# Minibinder design against a Bacteroidota DUF7674 protein

The target was a DUF7674 domain-containing protein from Bacteroidota.

Target sequence: MENNNWTNLNNNKIKPKEFFSELTIEFPDLKTEIENQDYKMVHFRMEFFSDYNILQIKTKNITELKRCFDFQETRIEKLNSDLINALNVSYCESLLLGECAKEMTEIIKLMPPKLKKIYVEYEEYYNGLRKS

Starting binder: SKEELKKKLSEEIIELKDQLELLKRHLERYRSMGGEDNPSLKQAIAFTEKKIEKVEKKLEEVKEKLAEV

The predicted pose of the binder on its target:
């Protein structure tokens, strides 16, 4: 029996240090860039992952792109508030307003359902800003 | 060709100006949400300010390239 079950219930949220530790294990090419950034700068650390996703879109590496989306998807419900904010403001915004913005109409079709919902809601928010 | 390059750079300028306007409106919304009293909003504001600086710098670079064509 795992003594950590009640601990996991009380600490059900993943914190930034843990998130980026897991990220750099899964995506080792990002390790140097992320670790050179101050650990408290969650949005700036997330930006390196966003850039990696954009690279996969631009180079049409769909397999690796799906791996990136799955990494986010499996963690969405466990992100703490800092990570949720970075997921919107750093990750989704970079896809929406970045150099691959034109591609996103097709790329959305590849997103898993929880990530897609977050992305689409953020897109609607930004479209509201355009109209205001 | 020179004409194709001018068209590409002109289109990029339009896109960068649109991005800049959206980022500025987003920043204004963060301030209206009481951003200085919330640590998560403070970091989002700082990140958005940095993105604005990057877009402004890129916009100037593209304008300079267009002027040289």
């Amino acid at each position: 029996m795992e003594n950590n079950n009640w601990t996991n219930l009380n600490n059900n949220k993943i914190k930034p240090k843990e998130f980026f530790s897991e990220l750099t294990i899964e995506f080792p090419d990002l390790k140097t860039e992320i670790e050179n950034q101050d650990y408290k700068m969650v949005h700036f650390r997330m930006e390196f992952f966003s850039d990696y996703n954009i690279l996969q879109i631009k180079t049409k590496n769909i397999t690796e792109l799906k791996r990136c989306f799955d990494f986010q998807e499996t963690r969405i419900e466990k992100l703490n508030s800092d990570l949720i904010n970075a997921l919107n403001v750093s990750y989704c915004e970079s896809l929406l307003l970045g150099e691959c913005a034109k591609e996103m109409t097709e790329i959305i079709k590849l997103m898993p359902p929880k990530l897609k919902k977050i992305y689409v809601e953020y897109e609607e928010y930004y479209n509201g800003l355009r109209k205001s | 060709s020179k004409e194709e390059l001018k068209k590409k750079l002109s289109e990029e300028i339009i896109e960068l100006k649109d991005q800049l306007e959206l980022l500025k409106r987003h920043l204004e919304r963060y301030r209206s949400m009481g951003g200085e009293d919330n640590p998560s909003l403070k970091q989002a504001i700082a990140f958005t300010e940095k993105k604005i600086e990057k877009v402004e710098k890129k916009l100037e670079e593209v304008k300079e390239k267009l002027a040289e064509v």

Nothing was tested in the laboratory; all structures and effects on binding are computed predictions.

## Step 1: R25K

R25K was predicted to tighten binding. On the binder's first helix, the arginine had hydrogen-bonded to the backbone of target L129. Lysine kept that bond and added one to the backbone of target S132, suggesting that its compact amine suited the target's C-terminal end. Elsewhere, binder A44 met target H43, while binder Q19 lost its bond to the backbone of target L97. K25 was carried forward.

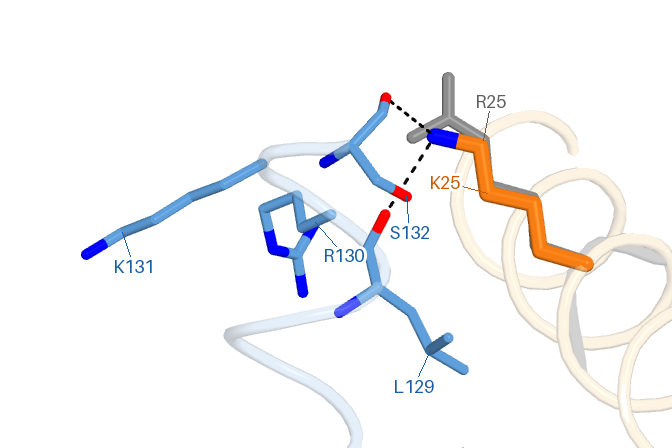
R25K beside target L129, R130 and S132, with the old side chain gray, the new one orange and target residues blue. Each close-up shows one of several predicted models, with close polar atoms joined by dashes; the description keeps to bonds found in a majority of the models.

## Step 2: L22A/F47K

L22A/F47K scored far below the best design so far, and no reliable complex emerged. On the first helix, L22 had rested against target Y126, L129 and R130. On the second, F47 had nestled among target H43, F44, E47, V89 and S90. Shrinking one hydrophobic side chain and charging the other probably weakened both helices' footing, though their effects could not be separated.

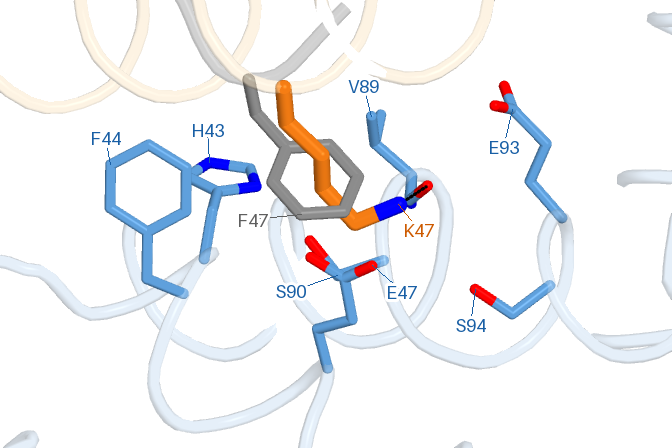
F47K with target H43, F44, E47, V89 and S90.

## Step 3: E15H/Q43N

E15H/Q43N was expected to enhance affinity greatly. Binder E15 had only grazed target K102, whereas histidine hydrogen-bonded to the backbone of target L97 and G98. On the second helix, Q43 had bonded along the target's K40 to H43 stretch, and the shorter asparagine retained only the K40 backbone bond.

Binder Y30 also gained a hydrogen bond to target N85, and binder K51 a salt bridge to target E47, while binder L23 and A44 lost packing contacts. The histidine's bonds were a plausible source of the gain, but neither replacement was tested alone. Both were kept.

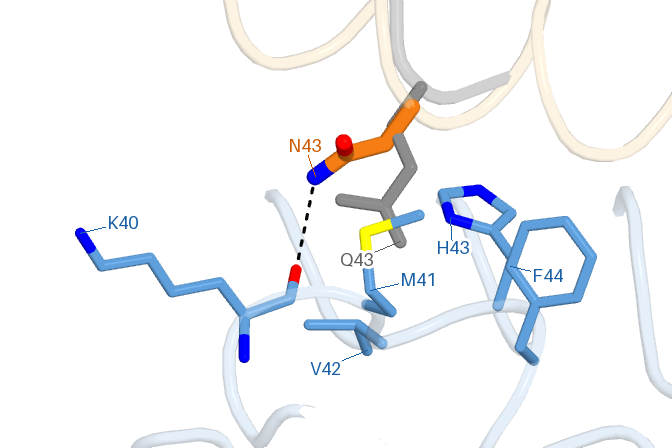
Q43N alongside target K40, M41, V42 and H43.

## Step 4: Q19E

Q19E scored about level with the best design so far. Both side chains lay against target L97 from the first helix, and binder L23 regained its contact with that leucine. The added charge found no partner, so the similar shapes may have mattered more. Q19 stayed.

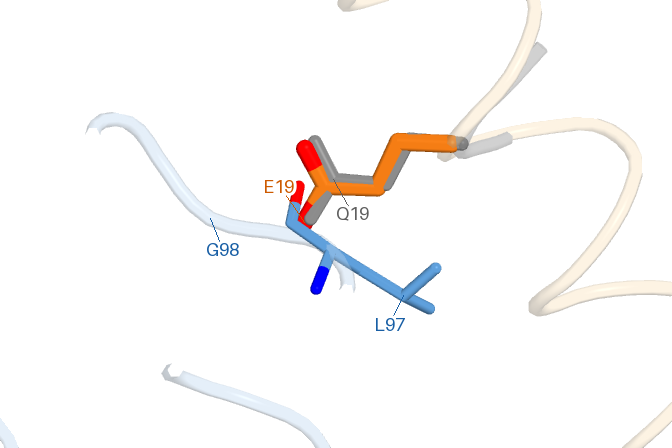
Q19E next to target L97 and G98.

## Step 5: L22M/K51R

The L22M/K51R variant was predicted to bind much more weakly. Methionine touched the same target residues as leucine: Y126, L129 and R130. On the second helix, R51 kept the lysine's salt bridge to target E47, added one to E93, and hydrogen-bonded to S94 and the V89 backbone. Binder H26 gained contacts too. This richer network did not explain the decline, and both replacements were dropped.

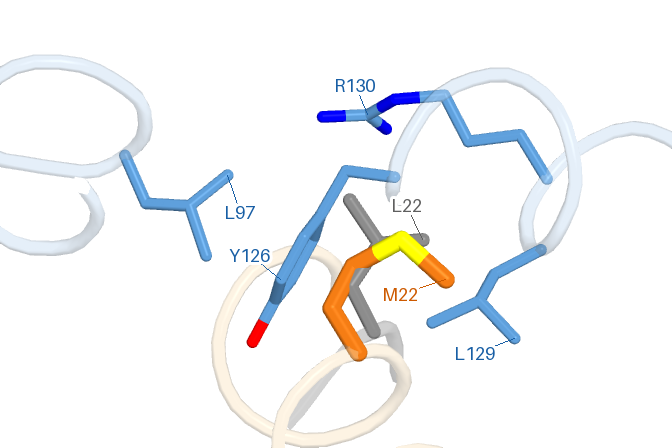
L22M among target L97, Y126, L129 and R130.

## Step 6: K54F

K54F was expected to reduce affinity sharply, and the binder could not be placed with confidence. K54, on the second helix, had formed a salt bridge with target E47. An uncharged aromatic ring cannot make that pairing and was probably a poor neighbor for the carboxylate.

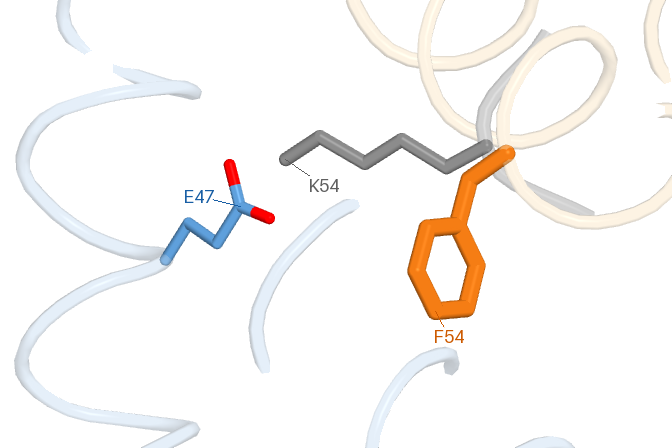
K54F near target E47.

## Step 7: S40V

With S40V, the binder scored above the best design so far. Early in the second helix, serine had hydrogen-bonded to target D82; valine instead leaned against target N85. Binder A44 recovered its contact with target V89, while binder N43 lost its bond to target K40. A small nonpolar group seemed to seat this end of the helix better, despite the polar surroundings. V40 was adopted.

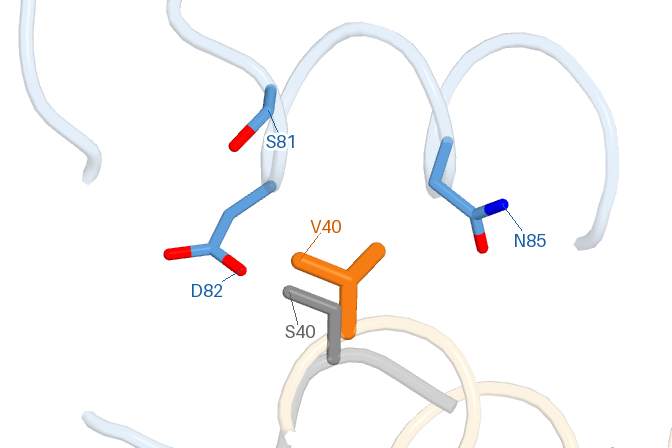
S40V facing target S81, D82 and N85.

## Step 8: A44L

A44L scored far lower and left the binding arrangement uncertain. Binder A44 had sat against target H43 and V89, one turn from binder F47. The methyl group probably filled the available space, so leucine may have held the second helix away from the target.

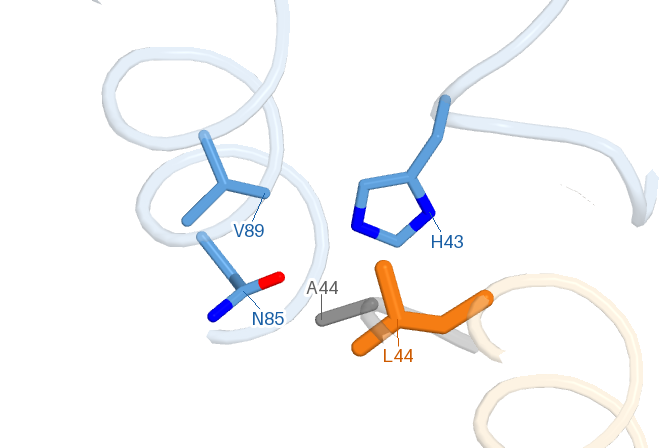
A44L with target H43, N85 and V89.

## Step 9: N43R/K54R

Tighter binding was predicted for N43R/K54R. Binder N43 had only brushed target K40 and H43, but the longer, positive arginine formed a salt bridge with target D82. R54 preserved the lysine's bridge to target E47, and binder A44 lost contact with target H43. The new charge pair was the likelier contributor, although the replacements were not separated. Both were carried forward.

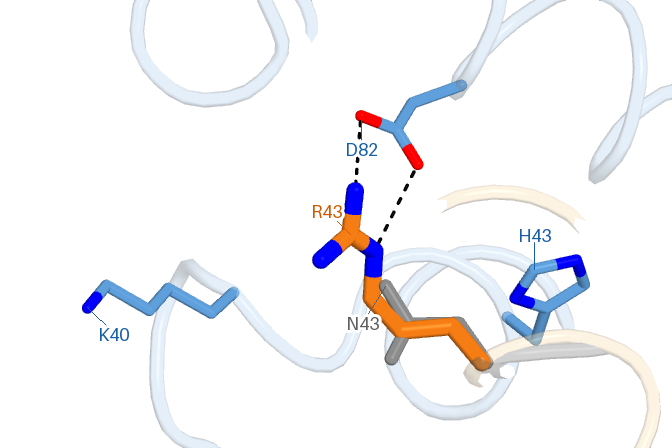
N43R with target K40, H43 and D82.

## Step 10: K25V/V40D

K25V/V40D was expected to reduce affinity substantially. Valine at binder position 25 lost the hydrogen bond to target L129 and hardly reached the surface. Binder V40 had by now settled against target S81, D82 and N85; aspartate touched W6 and D82 instead, bringing negative charges together.

Binder R43 gained contacts with target K40 and M41, but binder L23 lost its packing and H26 its bond to target Y125. Either the missing lysine or charge repulsion could have caused the decline.

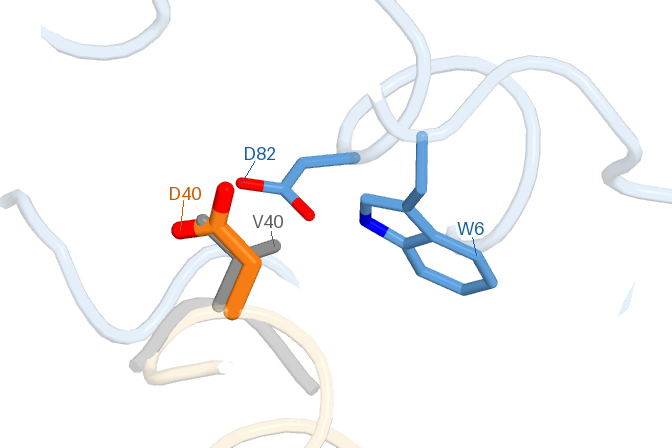
V40D near target W6 and D82, with the old binder laid onto the new pose.

## Step 11: L23N

L23N scored far below the best design so far, with no dependable placement on the target. On the first helix, L23 had lain against target E93 and L97. Asparagine is shorter, more polar and less favorable in helices, so it probably covered that patch poorly.

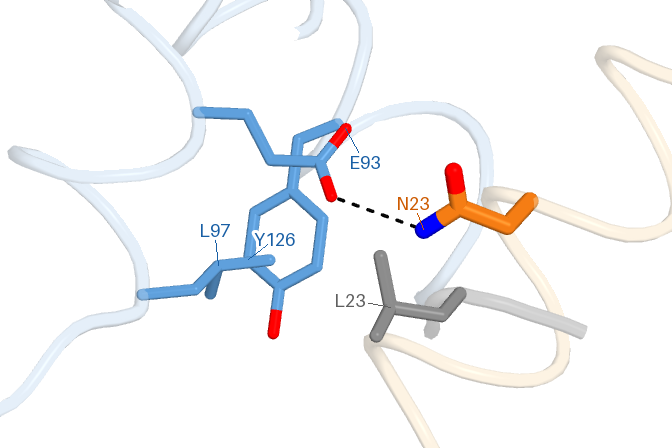
L23N beside target E93, L97 and Y126.

## Step 12: R43Q

Returning to the starting residue through R43Q was predicted to weaken binding. The salt bridge to target D82 disappeared, leaving only glancing contacts there and along target K40 to H43. Binder V40 also lost contact with target S81. This single replacement showed that arginine was favored over glutamine here, probably for its charge and reach.

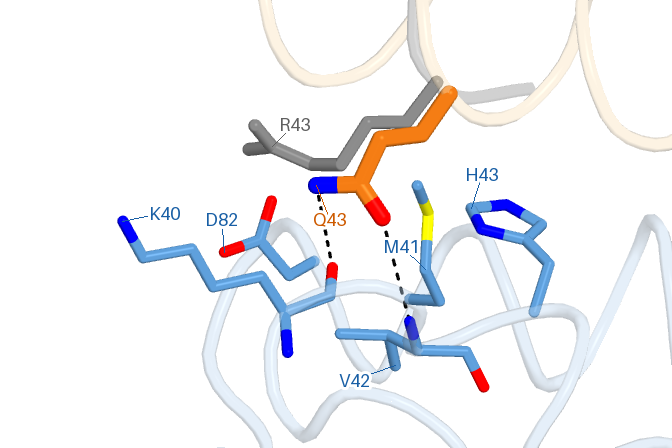
R43Q with target K40, M41, V42, H43 and D82.

## Step 13: K25L

A large drop in affinity was expected from K25L. Leucine still touched target L129 but could not hydrogen-bond to its backbone. Neighboring contacts shifted: binder L22 left target R130, binder L23 left target E93 and L97, and binder L22 and H26 engaged E93 instead. The lysine's bond may therefore have helped hold the first helix in position.

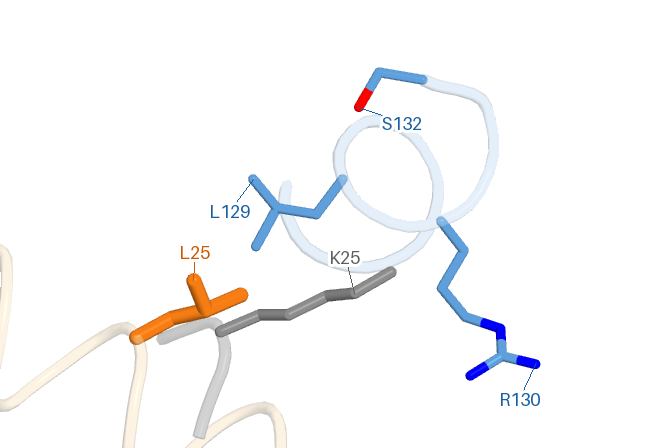
K25L beside target L129, R130 and S132.

## Step 14: D18E/Q19L

D18E/Q19L scored much lower than the best design so far. Binder D18 had formed a salt bridge with target R130, whereas glutamate found no lasting partner despite having the same charge. L19 touched target L97 as glutamine had. Binder H15 lost its bond to target G98, and binder L23 lost its packing. The bridge may have depended on aspartate's length, but a cost from leucine could not be excluded.

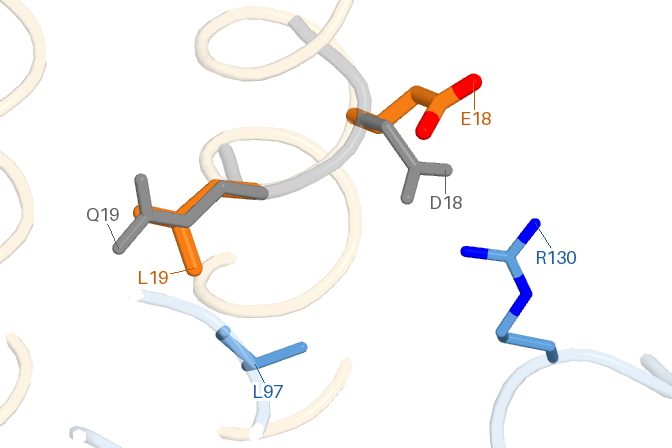
D18E/Q19L with target L97 and R130.

## Step 15: F47I

Much weaker binding was predicted for F47I, and the model settled on no trustworthy complex. Binder F47 had spanned target H43, F44, E47, V89 and S90. Isoleucine is also hydrophobic, so the loss suggested that this site needed the size or flat shape of the ring.

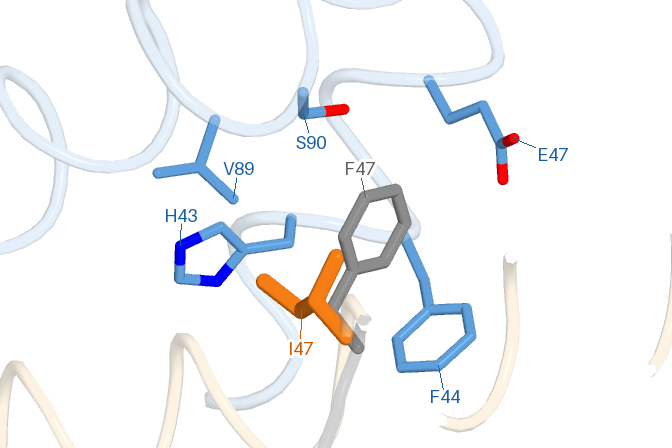
F47I among target H43, F44, E47, V89 and S90, with the variant laid onto the earlier design's pose.

## Step 16: H26L/Y30S

H26L/Y30S was expected to reduce affinity. On the first helix, leucine preserved the histidine's packing against target Y125 and Y126 but lost its hydrogen bond to Y125. Binder Y30 had bonded to target N85 and touched V89, and serine, presumably too short, held neither contact. Binder A44 regained contact with target H43. Either replacement could have accounted for the decline.

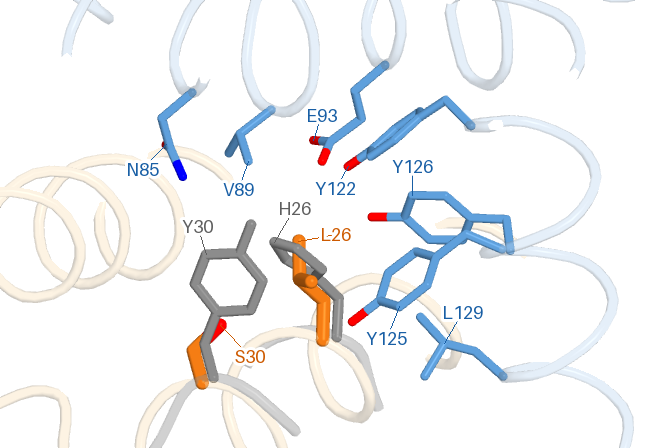
H26L/Y30S with target N85, V89, Y125 and Y126.

## Step 17: H26M

H26M scored far below the best design so far and gave no convincing bound structure. Methionine offered neither the ring nor the hydrogen bond that binder H26 had presented to target Y125. Leucine lacked these too, yet its variant in step 16 suffered less, so methionine's length or flexibility may have added a cost.

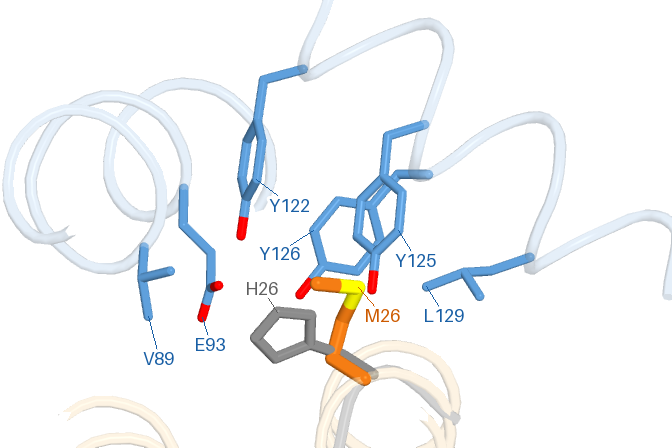
H26M near target Y122, Y125 and Y126, with the variant laid onto the earlier design's pose.

## Step 18: L23R/R43A

L23R/R43A was predicted to bind far more weakly. Binder R23 kept the leucine's contacts with target E93 and L97 and added a salt bridge to E93, while binder H26 gained a bond to target Y126. Binder A43 gave up the bridge to target D82 and only skimmed H43. That loss probably contributed, as in step 12, and a charge on the L97 patch may also have been costly.

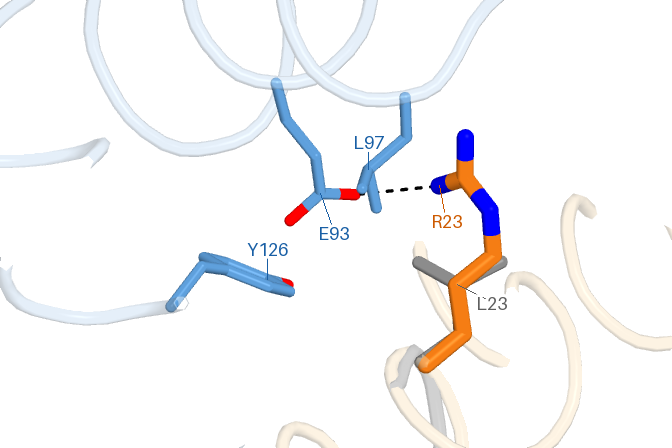
L23R against target E93, L97 and Y126.

## Step 19: L22F/R43K

L22F/R43K scored far lower, and its position on the target remained unresolved. Phenylalanine may have been too bulky where binder L22 had met target Y126 and R130. Lysine kept the positive charge at binder position 43 but may not have reproduced arginine's pairing with target D82. Neither effect was isolated.

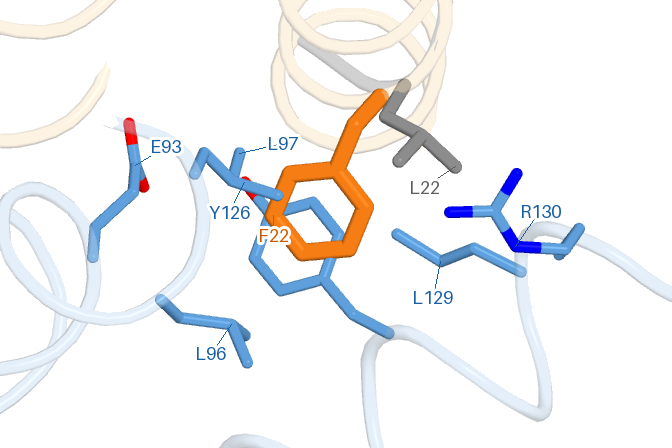
L22F near target Y126, L129 and R130, with the variant laid onto the earlier design's pose.

## The resulting design

The best design overall came from step 9 and carried E15H/R25K/S40V/Q43R/K54R. It scored far above the starting binder, and its interface was predicted with confidence.

Final binder: SKEELKKKLSEEIIHLKDQLELLKKHLERYRSMGGEDNPVLKRAIAFTEKKIERVEKKLEEVKEKLAEV

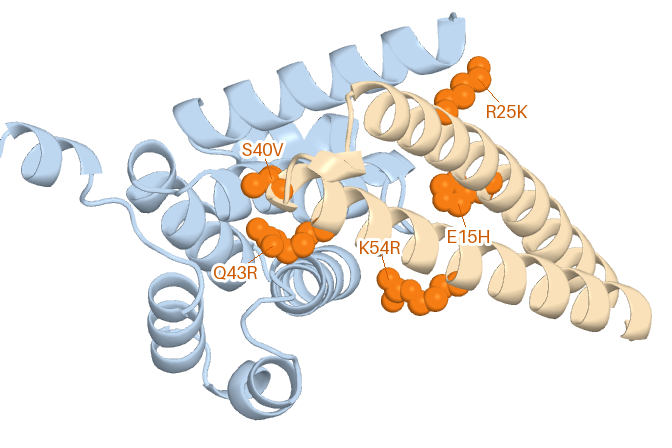
The final complex, with the target pale blue, the binder pale orange and side chains that differ from the start as orange spheres.

## What the predictions favored

On the binder's first helix, the predictions favored leucines at 22 and 23, covering target Y126 and L97, and H26 against target Y125 and Y126. Polar contacts flanked these: binder H15 to the backbone of target L97 and G98, binder D18 to target R130, binder K25 to the backbone of target L129, and binder Y30 to target N85. Evidence for positions 15, 18, 22 and 30 came only from paired replacements. Position 19 accepted glutamine or glutamate.

On the second helix, they favored an aromatic F47 in the site around target F44 and V89, a small A44 beside it, and a compact nonpolar V40 against target N85. Positive side chains matched the target's acids, with binder R43 pairing with D82, and binder K51 and R54 with E47.

The clearest things to avoid were bulk at binder position 44, loss of the ring at 47, asparagine at 23, methionine at 26, and hydrophobic replacements at 25 or 54. An acid at 40, next to target D82, was also suspect. Extra salt bridges did not guarantee tighter predicted binding, and the best-scoring design kept the original hydrophobic contacts while refining the residues around them.